Single edits to a minibinder against the FKBP-type domain of trigger factor

The binder covered a pocket lined with aromatic side chains, together with the surrounding loops, on the FKBP-type PPIase domain of trigger factor from Rhodospirillum centenum.

Target sequence: GDIVVIDFDGSVDGEKRPGMKGEDHELELGSGSFIPGFEDQLVGAAKGEHRTVTVTFPENYHAAELSGKEAVFEVDVKDIRVPKAA

Starting binder sequence: SRIQNQAFKIIMTFTAIPDEEFSDRLNRMFDRFYELFDRVERRGGTRAQYRELDRIATDLLRDLDRIQREIRRRQ

The two are predicted to dock like this:
Amino acid sequence: GDIVVIDFDGSVDGEKRPGMKGEDHELELGSGSFIPGFEDQLVGAAKGEHRTVTVTFPENYHAAELSGKEAVFEVDVKDIRVPKAA
Amino acid sequence: SRIQNQAFKIIMTFTAIPDEEFSDRLNRMFDRFYELFDRVERRGGTRAQYRELDRIATDLLRDLDRIQREIRRRQ
């Protein structure tokens, strides 16, 4: 699918954590590489759009401080790129 | 930054991998990366610590990508 370029700023159970904020991240929508629900909440976004994305880390996640916790990301879609056909 | 984007990808990708696909080595690499990254981002890090983070992240992302491709191929 389309590649979105995003800025994101996330909180885990209301607290800021390293690795939950970044800029100019490229993500291919529909890749299935990320936590369930993250990509789906960006489907159909327009360039310049802001979305609040909510996901929950699984209960058995290896980083214990994230396990079972809700993450809320404030996402700004900066660009949308269509992959070139070969 | 590069390391922040790598960390995000590692963290979010790890949630998508079935538990049975993880090795002890992969889990230890993730734990080492996450502990060092958290420390460096909260308190700052030395040049050597940033080089170690990049090395571990590069290895982690390569291994995670390989595992995800293998899972997709089996489907």

The binder had 75 residues. Its first helix placed F8 and M12 against target F34, F38 and F73, its second ran past target H62 and P18, and its third reached target S33. All structures and binding effects were computed, and experiments would be needed to confirm them. Each round made one edit to the template, meaning the best design so far.

The first round evaluated D38H, and the predicted verdict was neutral. In the second helix, histidine lay against target P18 just as aspartate had, suggesting that this contact did not depend on a negative charge. The template was unchanged.

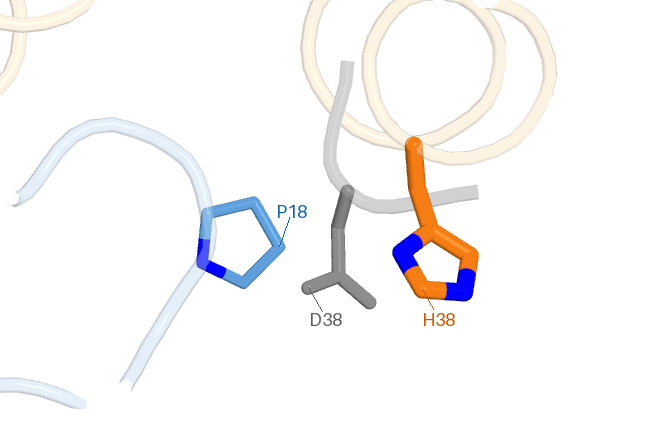
D38H beside target P18, with the old side chain in gray, the new one in orange and the target in blue. Only one of the repeated predictions is pictured each time, with dashes for its possible hydrogen bonds; only those that persist from model to model count as bonds in the text.

What T15A did to predicted binding was strengthen it greatly. In the first helix, threonine had hydrogen-bonded to the backbone of target I35 and touched target I35, F57, P58 and Y61. Alanine gave up the bond but kept all those neighbors, so a smaller, nonpolar side chain probably fitted the space better. T15A entered the template.

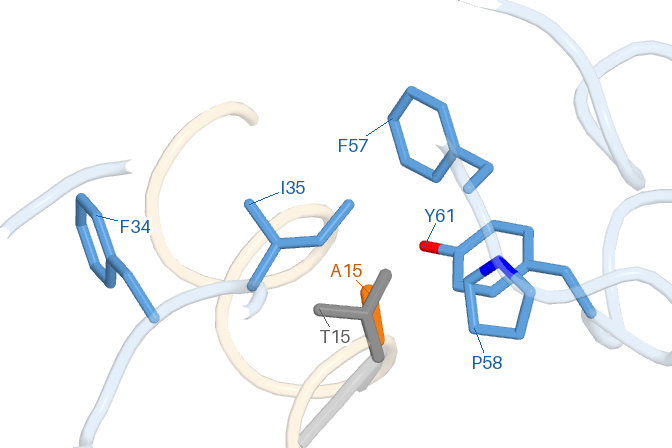
T15A among target F34, I35, F57, P58 and Y61.

Per the model, A16Y probably lowered affinity. Alanine at this first-helix position rested on target F34, and tyrosine reached target P36 as well. However, binder K9 lost target H25 and binder Y34 lost target L66, hinting that the bulky ring shifted the binder. Alanine was retained.

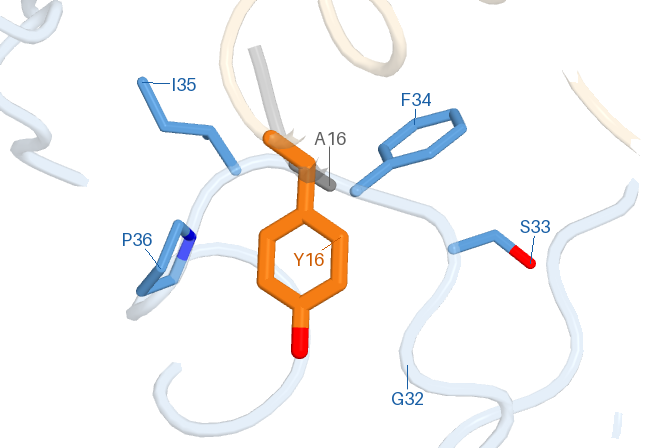
A16Y beside target G32, S33, F34, I35 and P36.

The model suggested that F14M left affinity higher than before. Both side chains met target Y61 and H62 from the first helix, but nearby contacts rearranged: binder F22 gained contact with target H62, while binder D31 lost its hydrogen bond to it. Flexible methionine may have suited this loop better than a rigid ring. The edit was carried forward.

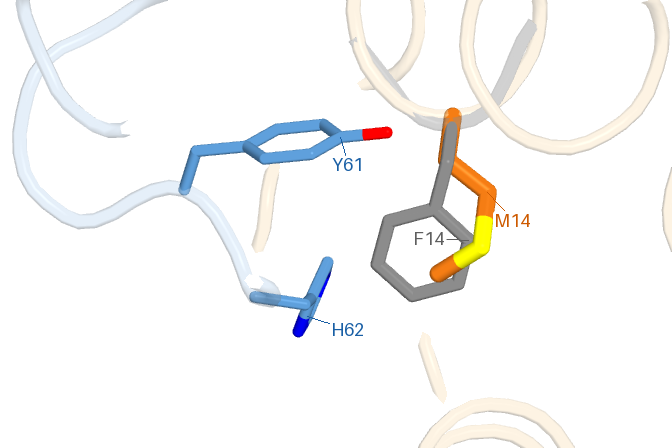
F14M beside target Y61 and H62.

The F30H variant was predicted to bind the target less well. Phenylalanine in the second helix had spanned target H62 and A63, whereas the smaller, more polar histidine reached only H62. Binder F22 also lost its contact with target H62, and binder N27 its hydrogen bond, consistent with a looser hold on that loop. The edit was dropped.

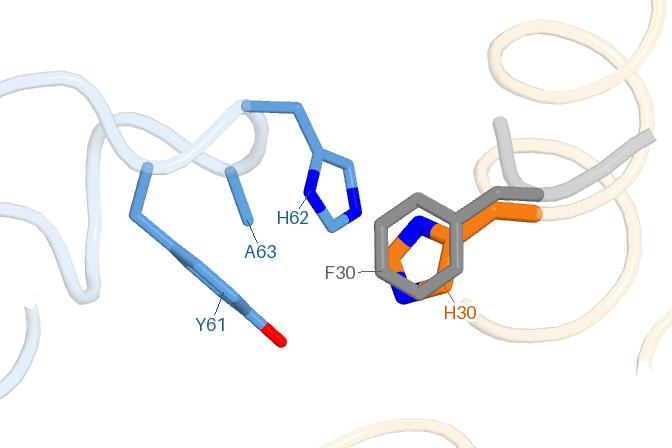
F30H near target Y61, H62 and A63.

Set against the template, the computed affinity of F30I came out behind. Isoleucine also missed target A63, and binder Y34 switched its hydrogen bond from target E65 to target Y61. Since a polar and a nonpolar replacement both fell short, the size and shape of phenylalanine probably mattered. Binder F30 stayed.

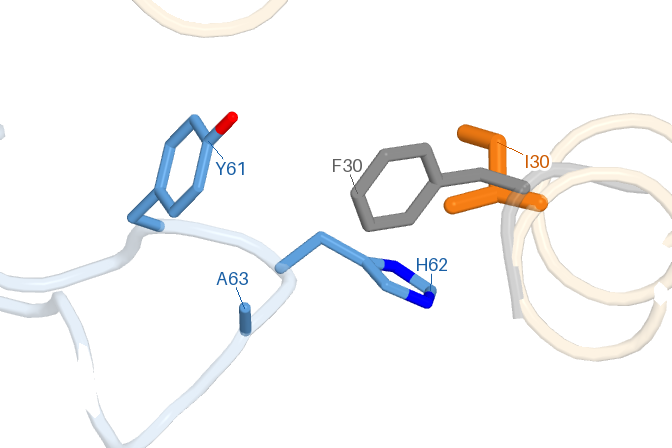
F30I near target Y61, H62 and A63.

D19P was evaluated next, and the verdict was a predicted gain. In the loop after the first helix, aspartate had only grazed target N60 and H62, while proline settled against N60. Binder D31 also regained its hydrogen bond to target H62. Proline restricts the backbone and may have steadied a favorable loop shape. D19P joined the template.

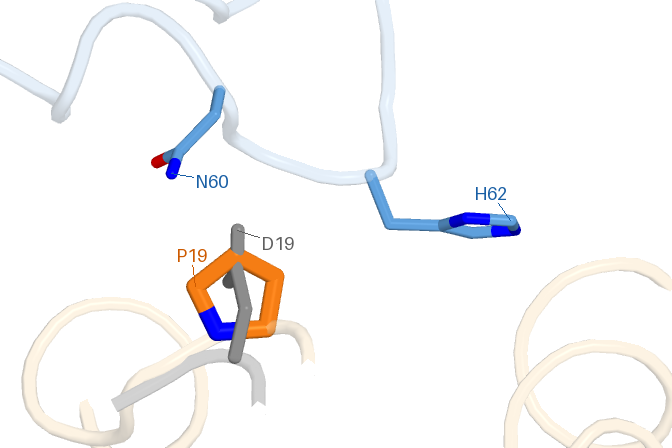
D19P beside target N60 and H62.

The predicted effect of F8W was to weaken binding. Binder F8 sat among target F8, H25, F34, F38 and F73, and tryptophan added target I6, G19 and M20. Binder Y34 and D38, however, lost target P18. The larger ring may have crowded the pocket despite touching more of it, and the edit was not kept.

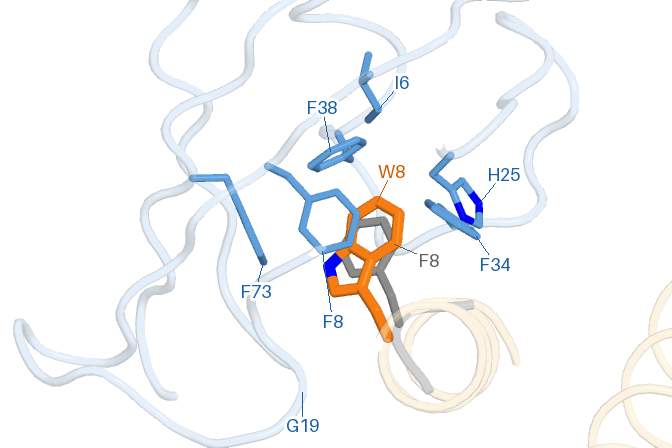
Binder edit F8W among target I6, F8, G19, H25, F34, F38 and F73.

According to the model, K9M probably did not alter affinity. Lysine in the first helix had only brushed target H25 and F34. Methionine made firmer contact with target H25, and binder Q68 gained a hydrogen bond to target S33, but these additions brought no evident benefit. The template kept lysine.

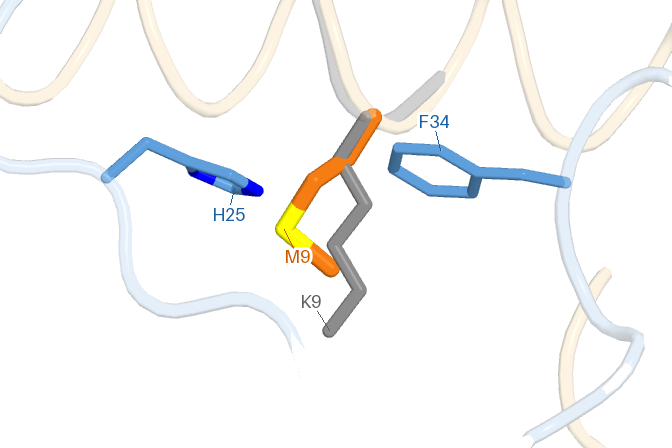
K9M beside target H25 and F34.

The model indicated that Y34M left affinity about where it was. Tyrosine in the second helix had touched target P18 and E65 and hydrogen-bonded to the latter, whereas methionine made no lasting contact. Those interactions therefore appeared dispensable, although a new contact between binder E41 and target P18 may have compensated. Tyrosine remained.

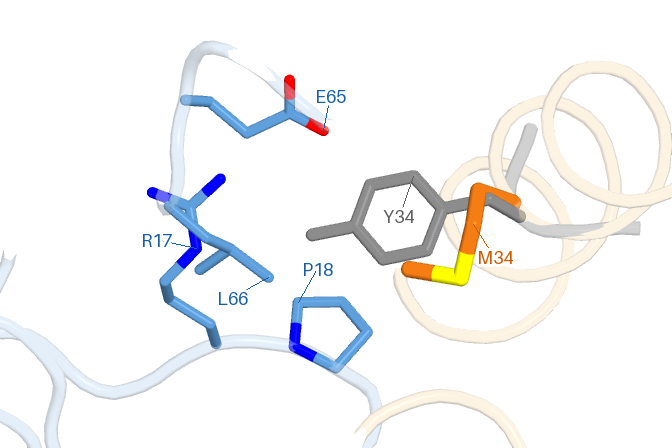
Y34M near target R17, P18, E65 and L66.

For the D31N variant, the prediction was weaker binding. Aspartate in the second helix had lain against target H62 and hydrogen-bonded to it, while asparagine held no stable contact. Binder M14, F22 and N27 gained interactions with that histidine, apparently without making up the loss. A charged carboxylate may have been its better partner, and aspartate was retained.

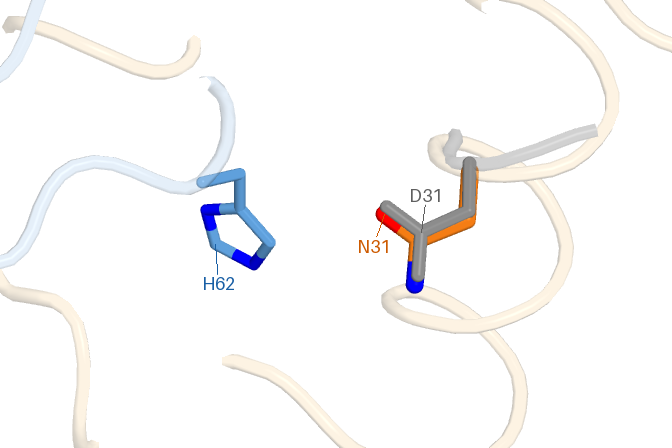
D31N beside target H62.

The modelled affinity of Y34H fell behind that of the template. Histidine preserved the hydrogen bond to target E65 but lost tyrosine's packing against target P18 and E65. Because methionine had shed all of these without penalty, the contacts did not explain the result. The edit was set aside.

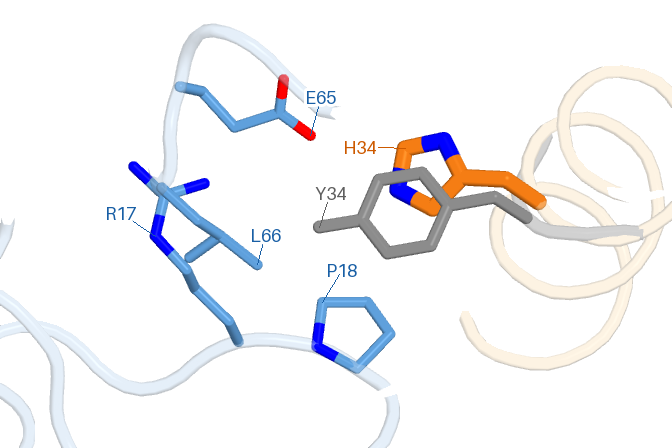
Y34H near target R17, P18, E65 and L66.

For F8T, the verdict was a large predicted loss. Threonine hydrogen-bonded to the backbone of target G19 and K21 but no longer reached target H25, F34, F38 or F73. Taken with the tryptophan result, this suggested a pocket matched to phenylalanine, in which new polar bonds could not replace aromatic packing. The template was unchanged.

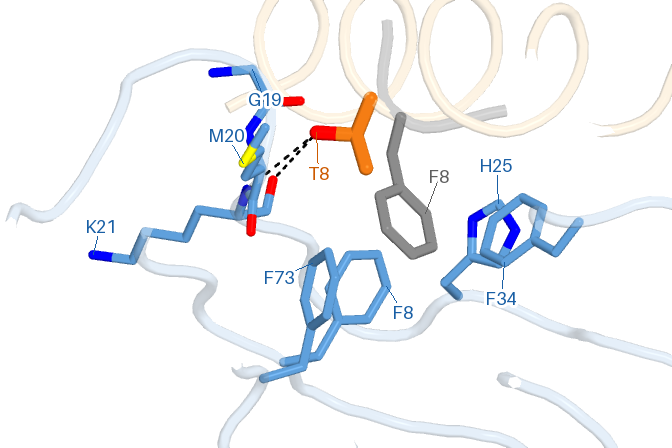
Binder edit F8T among target F8, G19, M20, K21, H25, F34 and F73.

What M14E did to computed binding was weaken it sharply. Methionine had rested on target Y61, and glutamate touched target H62 as well, while binder F30 lost target A63. The likely cost was stripping water from a charged group at a site where nonpolar methionine and phenylalanine had both been accommodated. Methionine stayed.

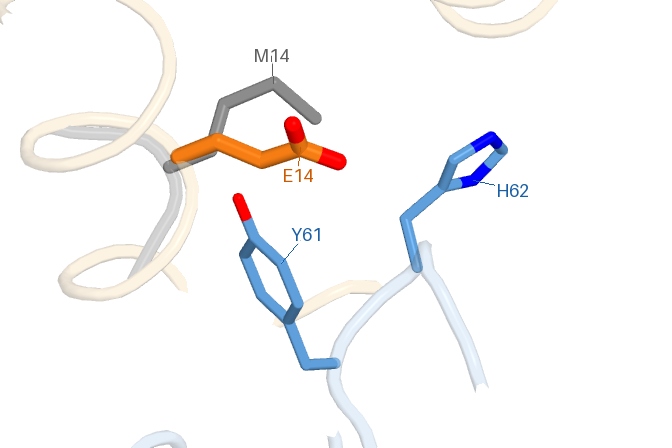
M14E beside target Y61 and H62.

Per the model, A15V probably lowered affinity by a wide margin. Alanine had nestled against target I35, F57 and Y61, and valine exchanged Y61 for target P58. Hydrogen bonds from binder Y34 to target E65 and from binder R72 to the backbone of target S31 disappeared. Valine branches close to the backbone, like threonine, and may have been similarly cramped. It was not adopted.

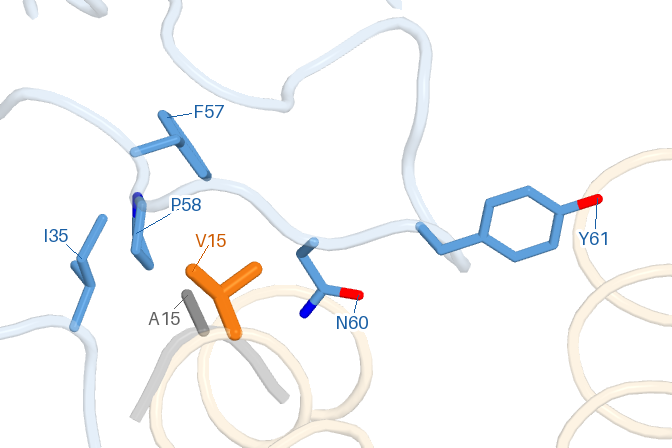
A15V among target I35, F57, P58, N60 and Y61.

The model suggested that A15L left affinity far lower than before. Leucine kept alanine's neighbors and added target P58, but binder I11 lost both its contact with target F57 and its backbone hydrogen bond to target Y61. Threonine, valine and leucine had all fared far worse than alanine, pointing to a size limit regardless of polarity. Alanine was kept.

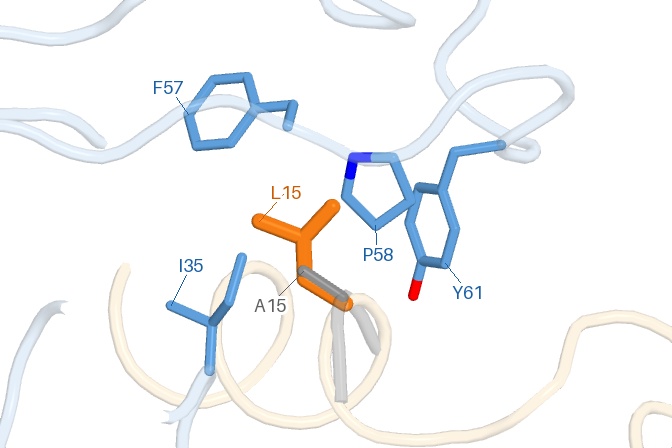
A15L among target I35, F57, P58 and Y61.

The best design overall was F14M/T15A/D19P. It had a confidently modelled interface and was predicted to bind far better than the starting design.

Final binder sequence: SRIQNQAFKIIMTMAAIPPEEFSDRLNRMFDRFYELFDRVERRGGTRAQYRELDRIATDLLRDLDRIQREIRRRQ

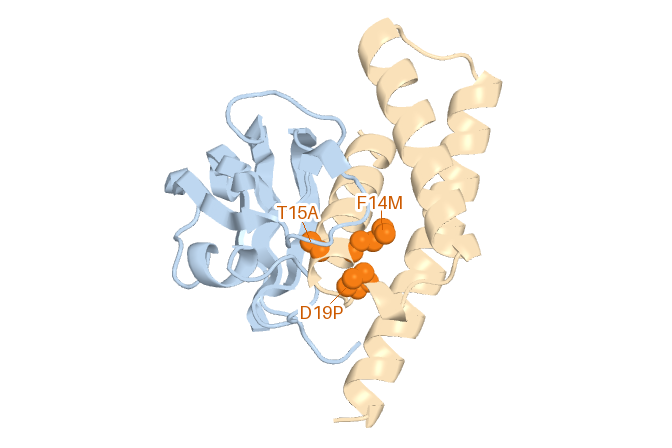
The whole final complex, with the target in pale blue, the binder in pale orange and the F14M/T15A/D19P side chains as orange spheres.

The predictions favored an interface built on the binder's first helix, with phenylalanine at position 8 filling the aromatic pocket, alanine at 15 fitting closely against target I35, F57 and Y61, and methionine at 14 resting on target Y61. Binder I11 and M12 added packing and backbone hydrogen bonds but were not varied. Along the target loop from N60 to A63, the preferred binder residues were proline at 19, phenylalanine at 30 and aspartate at 31. Binder positions 9, 34 and 38 each tolerated a replacement, although histidine at 34 was unfavorable.

The predictions disfavored side chains larger than alanine at binder position 15, a bulky ring at 16, a negative charge at 14, and either an oversized or a small polar residue at 8. At this target they rewarded side chains that fitted the available space, and extra contacts alone were a poor guide to predicted affinity.